# A nanobody against a bacterial putative acetyltransferase

Target, a putative acetyltransferase: MPFRNVGGRFAKRFRKIREGLADAAPSWVTRLPSHALRIRLYRWLGAEIGPHTSIHKGCRFYNIKRLRIGSHCVVNADVILDAREGLWIGENVSISEQAAIYTQEHDLDDPRFGVRGDPVRIEDYVFIGARAMILPGRTIGKGAAVAAGAVVVHDVAPYEVVAGIPARRIRERSKDLQYTMEYRRMFY

Starting nanobody, numbered sequentially along the chain: QVQLVESGGGLVQAGGSLRLSCAASGRTIRYFSIAWFRQAPGKEREFVAAVTGLGNIKYADSVKGRFTISRDNAKNTVFLQMNSLKPEDTAVYYCAADEFITDRDEYSEAEYWGQGTQVTVSS

Modelled complex:
């Protein structure tokens, strides 16, 4: 073993330990009252989180090290963020309370009931309504809106508003989206 | 799948500049972290610089202040501007891409690699 690789091998070992602790640690971390501390710990666990993004209390994470969230996002309370196959969230995205985003599912046609999955990609300015569910492998296009309670089983086009179970297009959203979200409370 | 092609290498005198390009095809690099590595003869491949899909940048200490990495998602390309080149910068430069790696120690395990471009800095 080359002398130069010793530090890299130890760093890989620490990453494996951190990965093994990810699901065991997040529930008590997600209930900490300090938002700043929660974000710092999420970043330490491997999430990439842009500036001015808030993640409210009670969110549940699967494989947080594959979670990427841009700037100025708001993830409200008790959201499920399943990043097992990778979860990419752009900028100025709002995810309402109790929404669930999954990247893995069982394959109903696998004789052994195996697992399958694909990344989910949520583009800039997307709104995801309360208790909406996003199934594995979906891309939610820039500016799209997912109504409360919807179950998204197909990709959503940019600026498309979808609703229902299964979610279907109901209209187009305004394309003049100039807002920048910023949450300023210390405890939430 | 993603294919990466490096370009811009060549021979340059010490103190000179070169700009490397890493052009991607097959998929947009919007979601990818892109890293540059280099390998001199008889040495292990070493990390040079990386930029994530969210724009976070890291440099090796040996190149900080001299090299600048940037990405242009519209051109599906990442650039490495190399200024104040030294003979010890002589190496084959490789680009690597992975969707979810952000730690410099993990980029050696990136999913996609280019074939490399030779940079030679003469005294």
């Amino acid at each position: 073993m080359p002398f130069r690789n010793v530090g890299g091998r130890f760093a890989k070992r620490f990453r494996k330990i951190r990965e093994g602790l990810a699901d065991a640690a997040p529930s008590w971390v997600t209930r900490l009252p300090s938002h700043a501390l929660r974000i710092r710990l999420y970043r330490w666990l491997g999430a990439e989180i842009g500036p001015h993004t808030s993640i409210h209390k009670g969110c549940r994470f699967y494989n947080i090290k594959r979670l990427r969230i841009g700037s100025h996002c708001v993830v409200n309370a008790d959201v499920i963020l399943d990043a097992r196959e990778g979860l990419w969230i752009g900028e100025n995205v709002s995810i309402s309370e109790q929404a669930a985003i999954y990247t893995q599912e069982h394959d109903l046609d696998d004789p052994r009931f195996g697992v399958r999955g694909d990344p989910v990609r949520i583009e800039d300015y997307v709104f995801i309504g309360a208790r909406a569910m996003i199934l594995p492998g979906r891309t939610i296009g820039k500016g799209a809106a997912v109504a409360a309670g919807a179950v998204v089983v197909h990709d959503v086009a940019p600026y498309e508003v979808v609703a229902g179970i299964p979610a279907r297009r109901i209209r187009e959203r305004s394309k003049d989206l100039q807002y920048t979200m910023e949450y300023r409370r210390m405890f939430y | 799948q993603v294919q990466l092609v490096e370009s811009g290498g060549g021979l340059v005198q010490a103190g000179g500049s070169l700009r490397l390009s890493c052009a991607a095809s097959g998929r947009t690099i919007r979601y990818f972290s892109i890293a540059w590595f280099r390998q001199a003869p008889g040495k292990e491949r070493e990390f040079v610089a990386a930029v994530t899909g969210l724009g976070n940048i890291k440099y090796a200490d040996s190149v900080k202040g001299r090299f600048t990495i940037s990405r242009d998602n519209a051109k599906n390309t990442v650039f490495l501007q190399m200024n104040s080149l030294k003979p010890e910068d002589t190496a084959v430069y490789y680009c690597a891409a992975d969707e979810f790696i952000t730690d410099r120690d993990e980029y050696s395990e990136a999913e996609y690699w280019g074939q490399g471009t030779q940079v030679t800095v003469s005294s």

All structures and outcomes described here are computed predictions, and none was measured in an experiment.

## Step 1: leucine 54 to methionine, phenylalanine 100 to tyrosine

The binder's Leu54, in CDR2, packed against target Glu48, Ile69, Gly70 and Trp88. Its Phe100, in CDR3, lay against target Arg66, Arg68 and Gly86, with a backbone hydrogen bond to Arg68. Together, the mutations were predicted to weaken binding greatly, and no reliable pose emerged. Methionine's flexibility or tyrosine's added hydroxyl may have disturbed the packing.

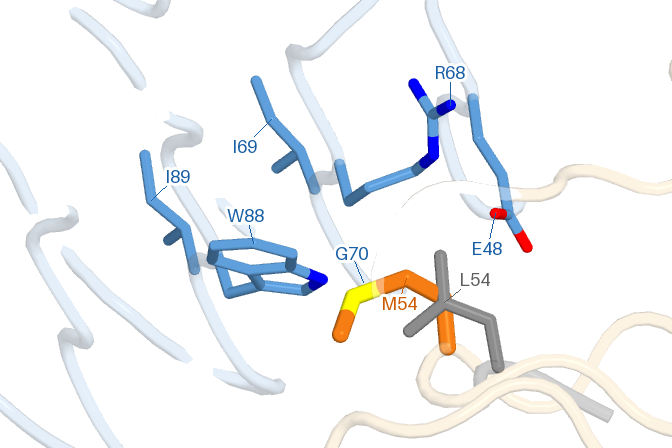
Leucine 54 to methionine near target Glu48 and Trp88, with the old side chain gray, the new one orange and target residues blue. Each close-up shows one of several predicted models, with close polar atoms joined by dashes; the discussion ignores those that don't recur across predictions.

## Step 2: glutamate 99 to isoleucine, phenylalanine 100 to leucine

Next to Phe100, the binder's Glu99 formed a salt bridge with target Arg121. This pair was expected to hurt badly, leaving the pose uncertain. Losing the charge, the aromatic ring or both could explain it.

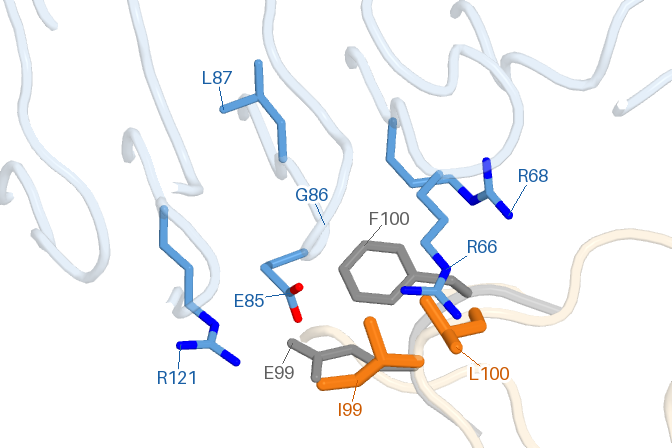
Glutamate 99 to isoleucine and phenylalanine 100 to leucine, overlaid on the earlier pose near target Arg68 and Arg121.

## Step 3: isoleucine 101 to valine, glutamate 111 to lysine

In CDR3, Ile101 only grazed target Arg68, and Glu111 had no lasting contact. The variant was predicted to bind better and became the running best. Neither new residue added a contact, but binder Phe100 gained packing on target Leu87, and binder Asp103 a salt bridge with target Arg18. The loop may have settled differently.

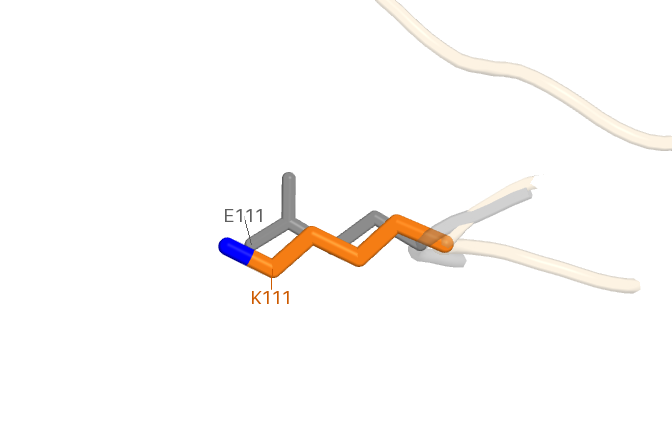
Glutamate 111 to lysine, with no target residue near enough to draw.

## Step 4: isoleucine 57 to threonine, aspartate 103 to glutamate

The binder's Ile57 made no stable contact, while Asp103 paired with target Arg18. Predicted binding was essentially unchanged, so the running best stood. Thr57 stayed off the target and Glu103 kept the salt bridge, suggesting that either acid could reach. Binder Leu54 lost a contact it had acquired with target Arg68.

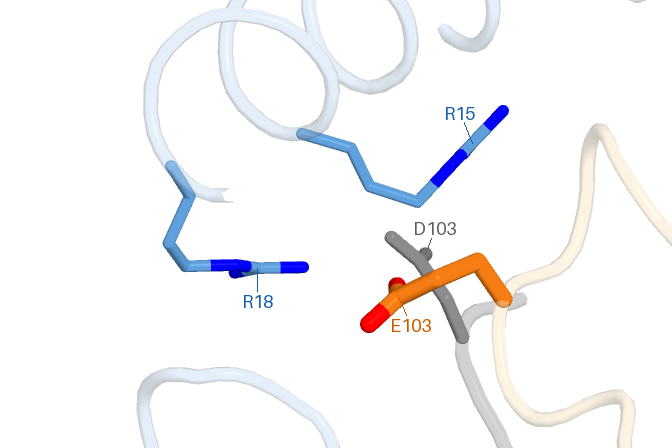
Aspartate 103 to glutamate beside target Arg15 and Arg18.

## Step 5: aspartate 98 to glutamate, aspartate 103 to glutamate

Of these CDR3 acids, only Asp103 engaged the target, at Arg18. Lengthening both was computed to be about neutral and was not kept. Neither glutamate held a steady contact, and binder Glu106 stopped packing on target Arg15, so these contacts may have contributed little.

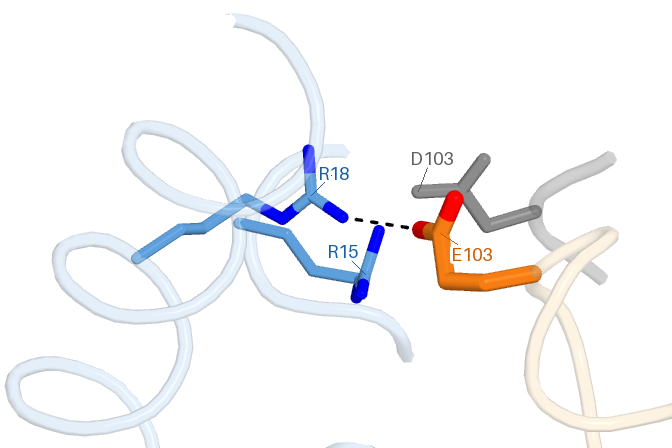
Aspartate 103 to glutamate near target Arg15 and Arg18.

## Step 6: tyrosine 31 to phenylalanine, threonine 52 to tyrosine

Tyr31, in CDR1, packed on target Trp88, Arg121 and Glu123 and hydrogen-bonded to Glu123. Thr52, in CDR2, touched and hydrogen-bonded to target Glu48. The mutations were computed to be strongly unfavorable, with no dependable pose. Removing one hydroxyl and moving another onto a bulky ring plausibly cost both bonds.

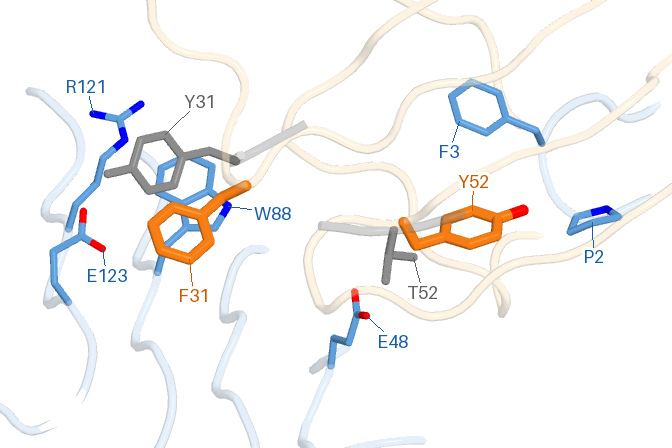
Tyrosine 31 to phenylalanine and threonine 52 to tyrosine near target Glu48, Trp88 and Glu123.

## Step 7: threonine 52 to arginine, leucine 54 to tryptophan

Both original CDR2 residues touched target Glu48, with Leu54 extending toward target Trp88. The variant was predicted to bind far worse and could not be placed reliably. Although arginine complements glutamate in charge, these large side chains may have crowded the site.

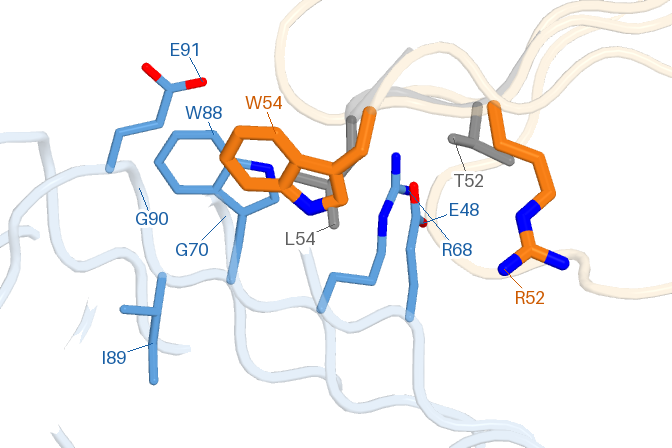
Threonine 52 to arginine and leucine 54 to tryptophan near target Glu48, Gly70 and Trp88.

## Step 8: tyrosine 31 to leucine, threonine 52 to glutamate, threonine 102 to leucine

Binder Tyr31 and Thr52 bonded to target Glu123 and Glu48, respectively, while binder Thr102 brushed target Gly46, Glu48 and Arg68. The combination was expected to hurt severely and gave no clear pose. Leu31 lacked both ring and hydroxyl, and Glu52 may have repelled target Glu48.

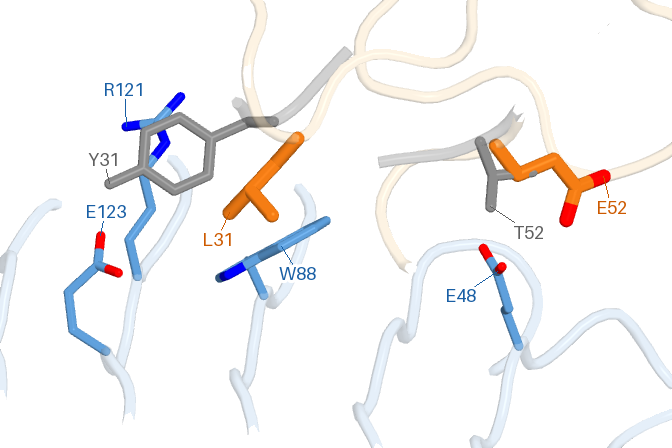
Tyrosine 31 to leucine and threonine 52 to glutamate, overlaid on the earlier pose near target Glu48 and Glu123.

## Step 9: tyrosine 31 to tryptophan, leucine 54 to isoleucine

Both original binder residues rested on target Trp88. Replacing them was predicted to weaken binding, and the pose shifted. Trp31 made a backbone hydrogen bond to target Trp88 but no longer bonded to Glu123, while Ile54 lost touch with target Trp88. Binder Glu99 gained packing there, but Phe100 left target Arg68, Leu87 and Pro119. The losses apparently outweighed the gains.

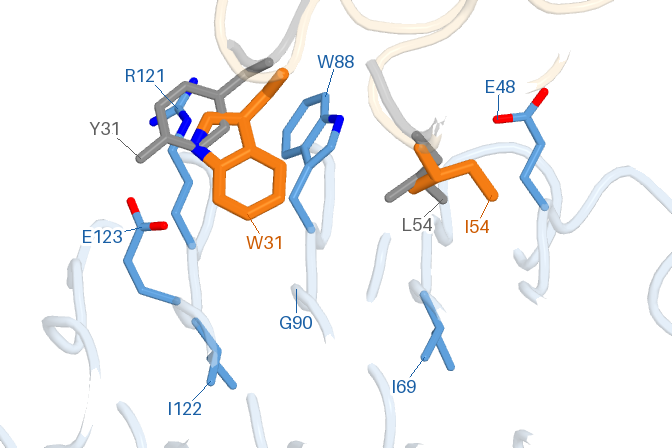
Tyrosine 31 to tryptophan and leucine 54 to isoleucine around target Glu48, Trp88 and Glu123.

## Step 10: tyrosine 31 to phenylalanine, leucine 54 to serine

The same binder positions, both in contact with target Trp88, changed again. The result was computed to be highly unfavorable, without a trustworthy pose. Serine probably offered too little nonpolar surface, and phenylalanine had no hydroxyl for target Glu123.

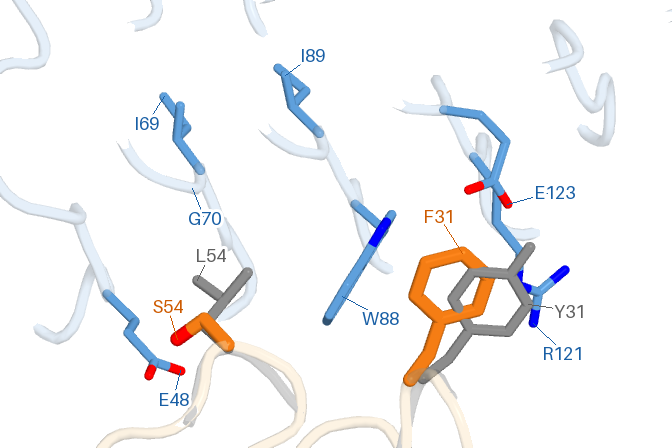
Tyrosine 31 to phenylalanine and leucine 54 to serine, overlaid on the earlier pose near target Trp88 and Glu123.

## Step 11: tyrosine 31 to aspartate, phenylalanine 100 to tyrosine

Binder Tyr31 bonded to target Glu123, while Phe100 packed among target Arg66, Arg68, Gly86, Leu87 and Pro119. These mutations were predicted to weaken binding sharply, and the pose was unresolved. Asp31 may have repelled target Glu123, though Tyr100, also present in step 1, could have shared the blame.

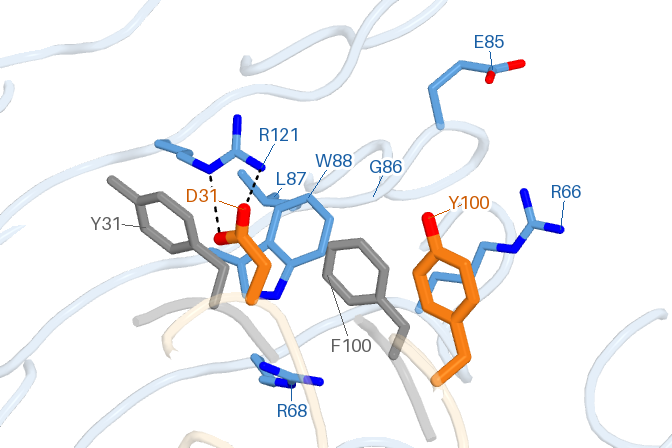
Tyrosine 31 to aspartate and phenylalanine 100 to tyrosine near target Arg68, Leu87 and Trp88.

## Step 12: arginine 30 to tryptophan, tyrosine 31 to phenylalanine

Beside Tyr31, the binder's Arg30 formed salt bridges with target Glu123 and Asp124. The variant was predicted to bind worse, in a different pose. Trp30 packed on target Gly86, Leu87, Trp88 and Pro119, and Phe31 occupied the site formerly held by binder Phe100. Without its polar links to the acidic patch, CDR1 seemingly lost its anchor.

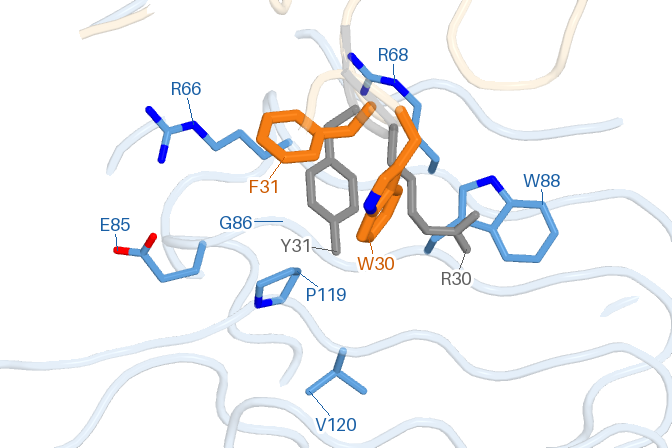
Arginine 30 to tryptophan and tyrosine 31 to phenylalanine near target Arg68 and Trp88, with the old binder overlaid on the new pose.

## Step 13: leucine 54 to glutamine, threonine 102 to tryptophan

Binder Leu54 sat against target Ile69, Gly70 and Trp88, whereas Thr102 only skimmed target Glu48 and its surroundings. The pair was expected to hurt greatly, and no credible pose appeared. A polar amide at a packing site, or excess bulk at position 102, could have been responsible.

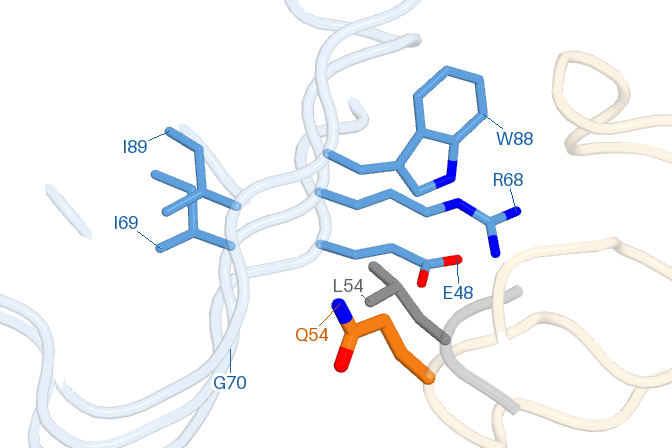
Leucine 54 to glutamine near target Ile69, Gly70 and Trp88.

## Step 14: tyrosine 31 to phenylalanine, glutamate 106 to leucine

Binder Tyr31 bonded to target Glu123, and Glu106 formed a salt bridge with target Arg15, close to the like-charged target Glu19. The mutations were computed to be unfavorable. Both new residues preserved the packing, and binder Thr102 gained some on target Arg68, but the hydrogen bond and salt bridge vanished. Packing alone apparently did not suffice.

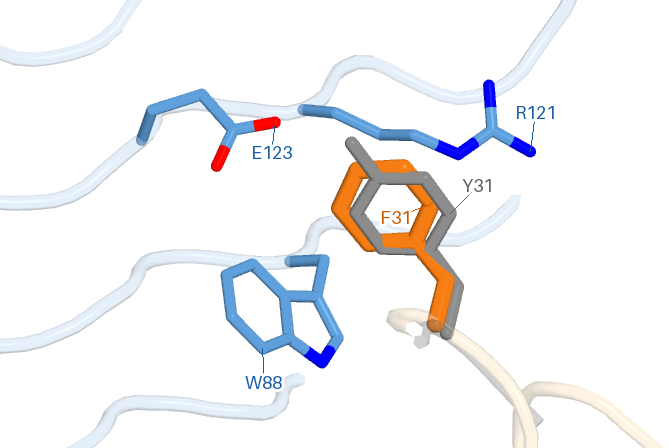
Tyrosine 31 to phenylalanine beside target Trp88, Arg121 and Glu123.

## Step 15: tyrosine 31 to leucine, aspartate 103 to glycine

The binder's Tyr31 ring lay on target Trp88, and Asp103 paired with target Arg18. This variant was predicted to bind much worse, with no settled pose. Since the salt bridge had seemed dispensable in step 5, losing tyrosine was the likelier cause, although glycine may also have loosened CDR3.

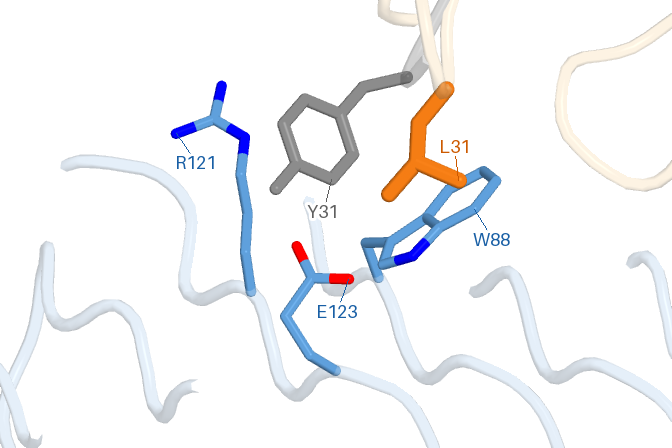
Tyrosine 31 to leucine, overlaid on the earlier pose near target Trp88 and Glu123.

## Step 16: glutamate 99 to tyrosine, aspartate 103 to glutamate

These binder acids paired with target Arg121 and Arg18, respectively. Changing them was expected to hurt substantially, and the pose became unreliable. Glu103 had been tolerated before, which pointed to position 99 and its lost charge.

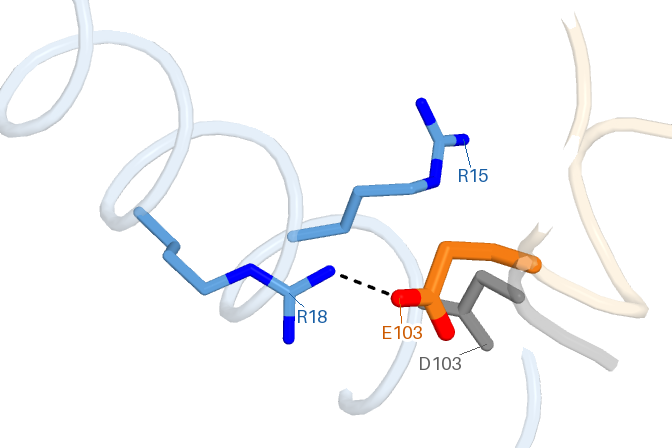
Aspartate 103 to glutamate alongside target Arg15 and Arg18.

## Step 17: aspartate 103 to glutamate, tyrosine 107 to leucine, serine 108 to glutamate

Binder Asp103 paired with target Arg18, while Tyr107 and Ser108 had no persistent contacts. The mutations were predicted to strengthen binding and gave a new running best. Glu103 now packed on target Arg15, while Leu107 and Glu108 remained unengaged. The contacts did not clearly explain the gain.

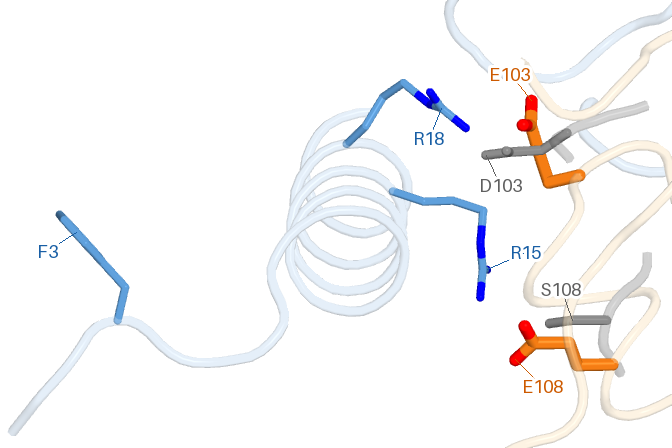
Aspartate 103 to glutamate and serine 108 to glutamate near target Phe3, Arg15 and Arg18.

## Step 18: leucine 54 to phenylalanine, aspartate 98 to glutamate

Binder Leu54 packed on target Glu48, Arg68, Ile69, Gly70 and Trp88, and Asp98 had no regular partner. The pair was expected to help and was carried forward. Phe54 kept those contacts and reached target Gly90, while Glu98 stayed unengaged. Binder Glu106 traded packing on target Arg15 for a salt bridge with Arg66, and binder Phe100 stopped packing on target Arg68. A flat ring may have suited this glycine-lined surface, though its effect was not isolated.

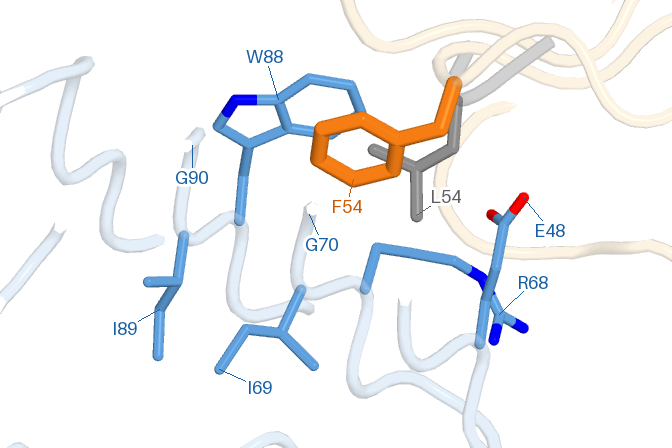
Leucine 54 to phenylalanine among target Glu48, Gly70, Trp88 and Gly90.

## The final design

The overall best combined the mutations of steps 3, 17 and 18. It was predicted to bind far better than the start, with a confidently modelled interface.

Final nanobody: QVQLVESGGGLVQAGGSLRLSCAASGRTIRYFSIAWFRQAPGKEREFVAAVTGFGNIKYADSVKGRFTISRDNAKNTVFLQMNSLKPEDTAVYYCAAEEFVTERDELEEAKYWGQGTQVTVSS

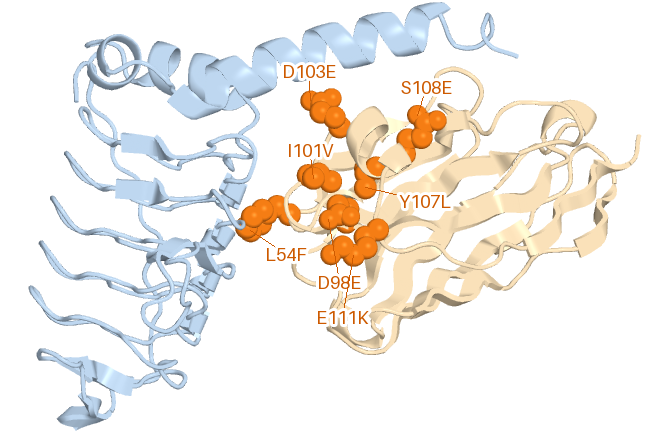
The final complex, with the target pale blue, the binder pale orange and side chains that differ from the start as orange spheres.

## What this target wants from a binder

The predictions favored packing around target Trp88, supported by polar contacts. On the binder, that meant tyrosine at 31, whose hydroxyl reached target Glu123, and phenylalanine at 100, against target Gly86, Leu87 and Pro119. Position 54 suited leucine or, apparently better, phenylalanine. Binder Thr52 and Asn56 supplied hydrogen bonds to target Glu48.

Complementary charges completed the modelled interface. Binder Arg30 paired with target Glu123 and Asp124, and binder Glu99 with target Arg121. Binder acids at 103, 105 and 106 met target Arg18, Arg15 and Arg66, respectively.

The predictions disfavored replacing binder Tyr31 or Phe100, removing the charge at 30 or 99, putting bulky or charged residues at 52, and placing polar residues or tryptophan at 54. Because mutations always came in groups, each of these preferences remains an inference.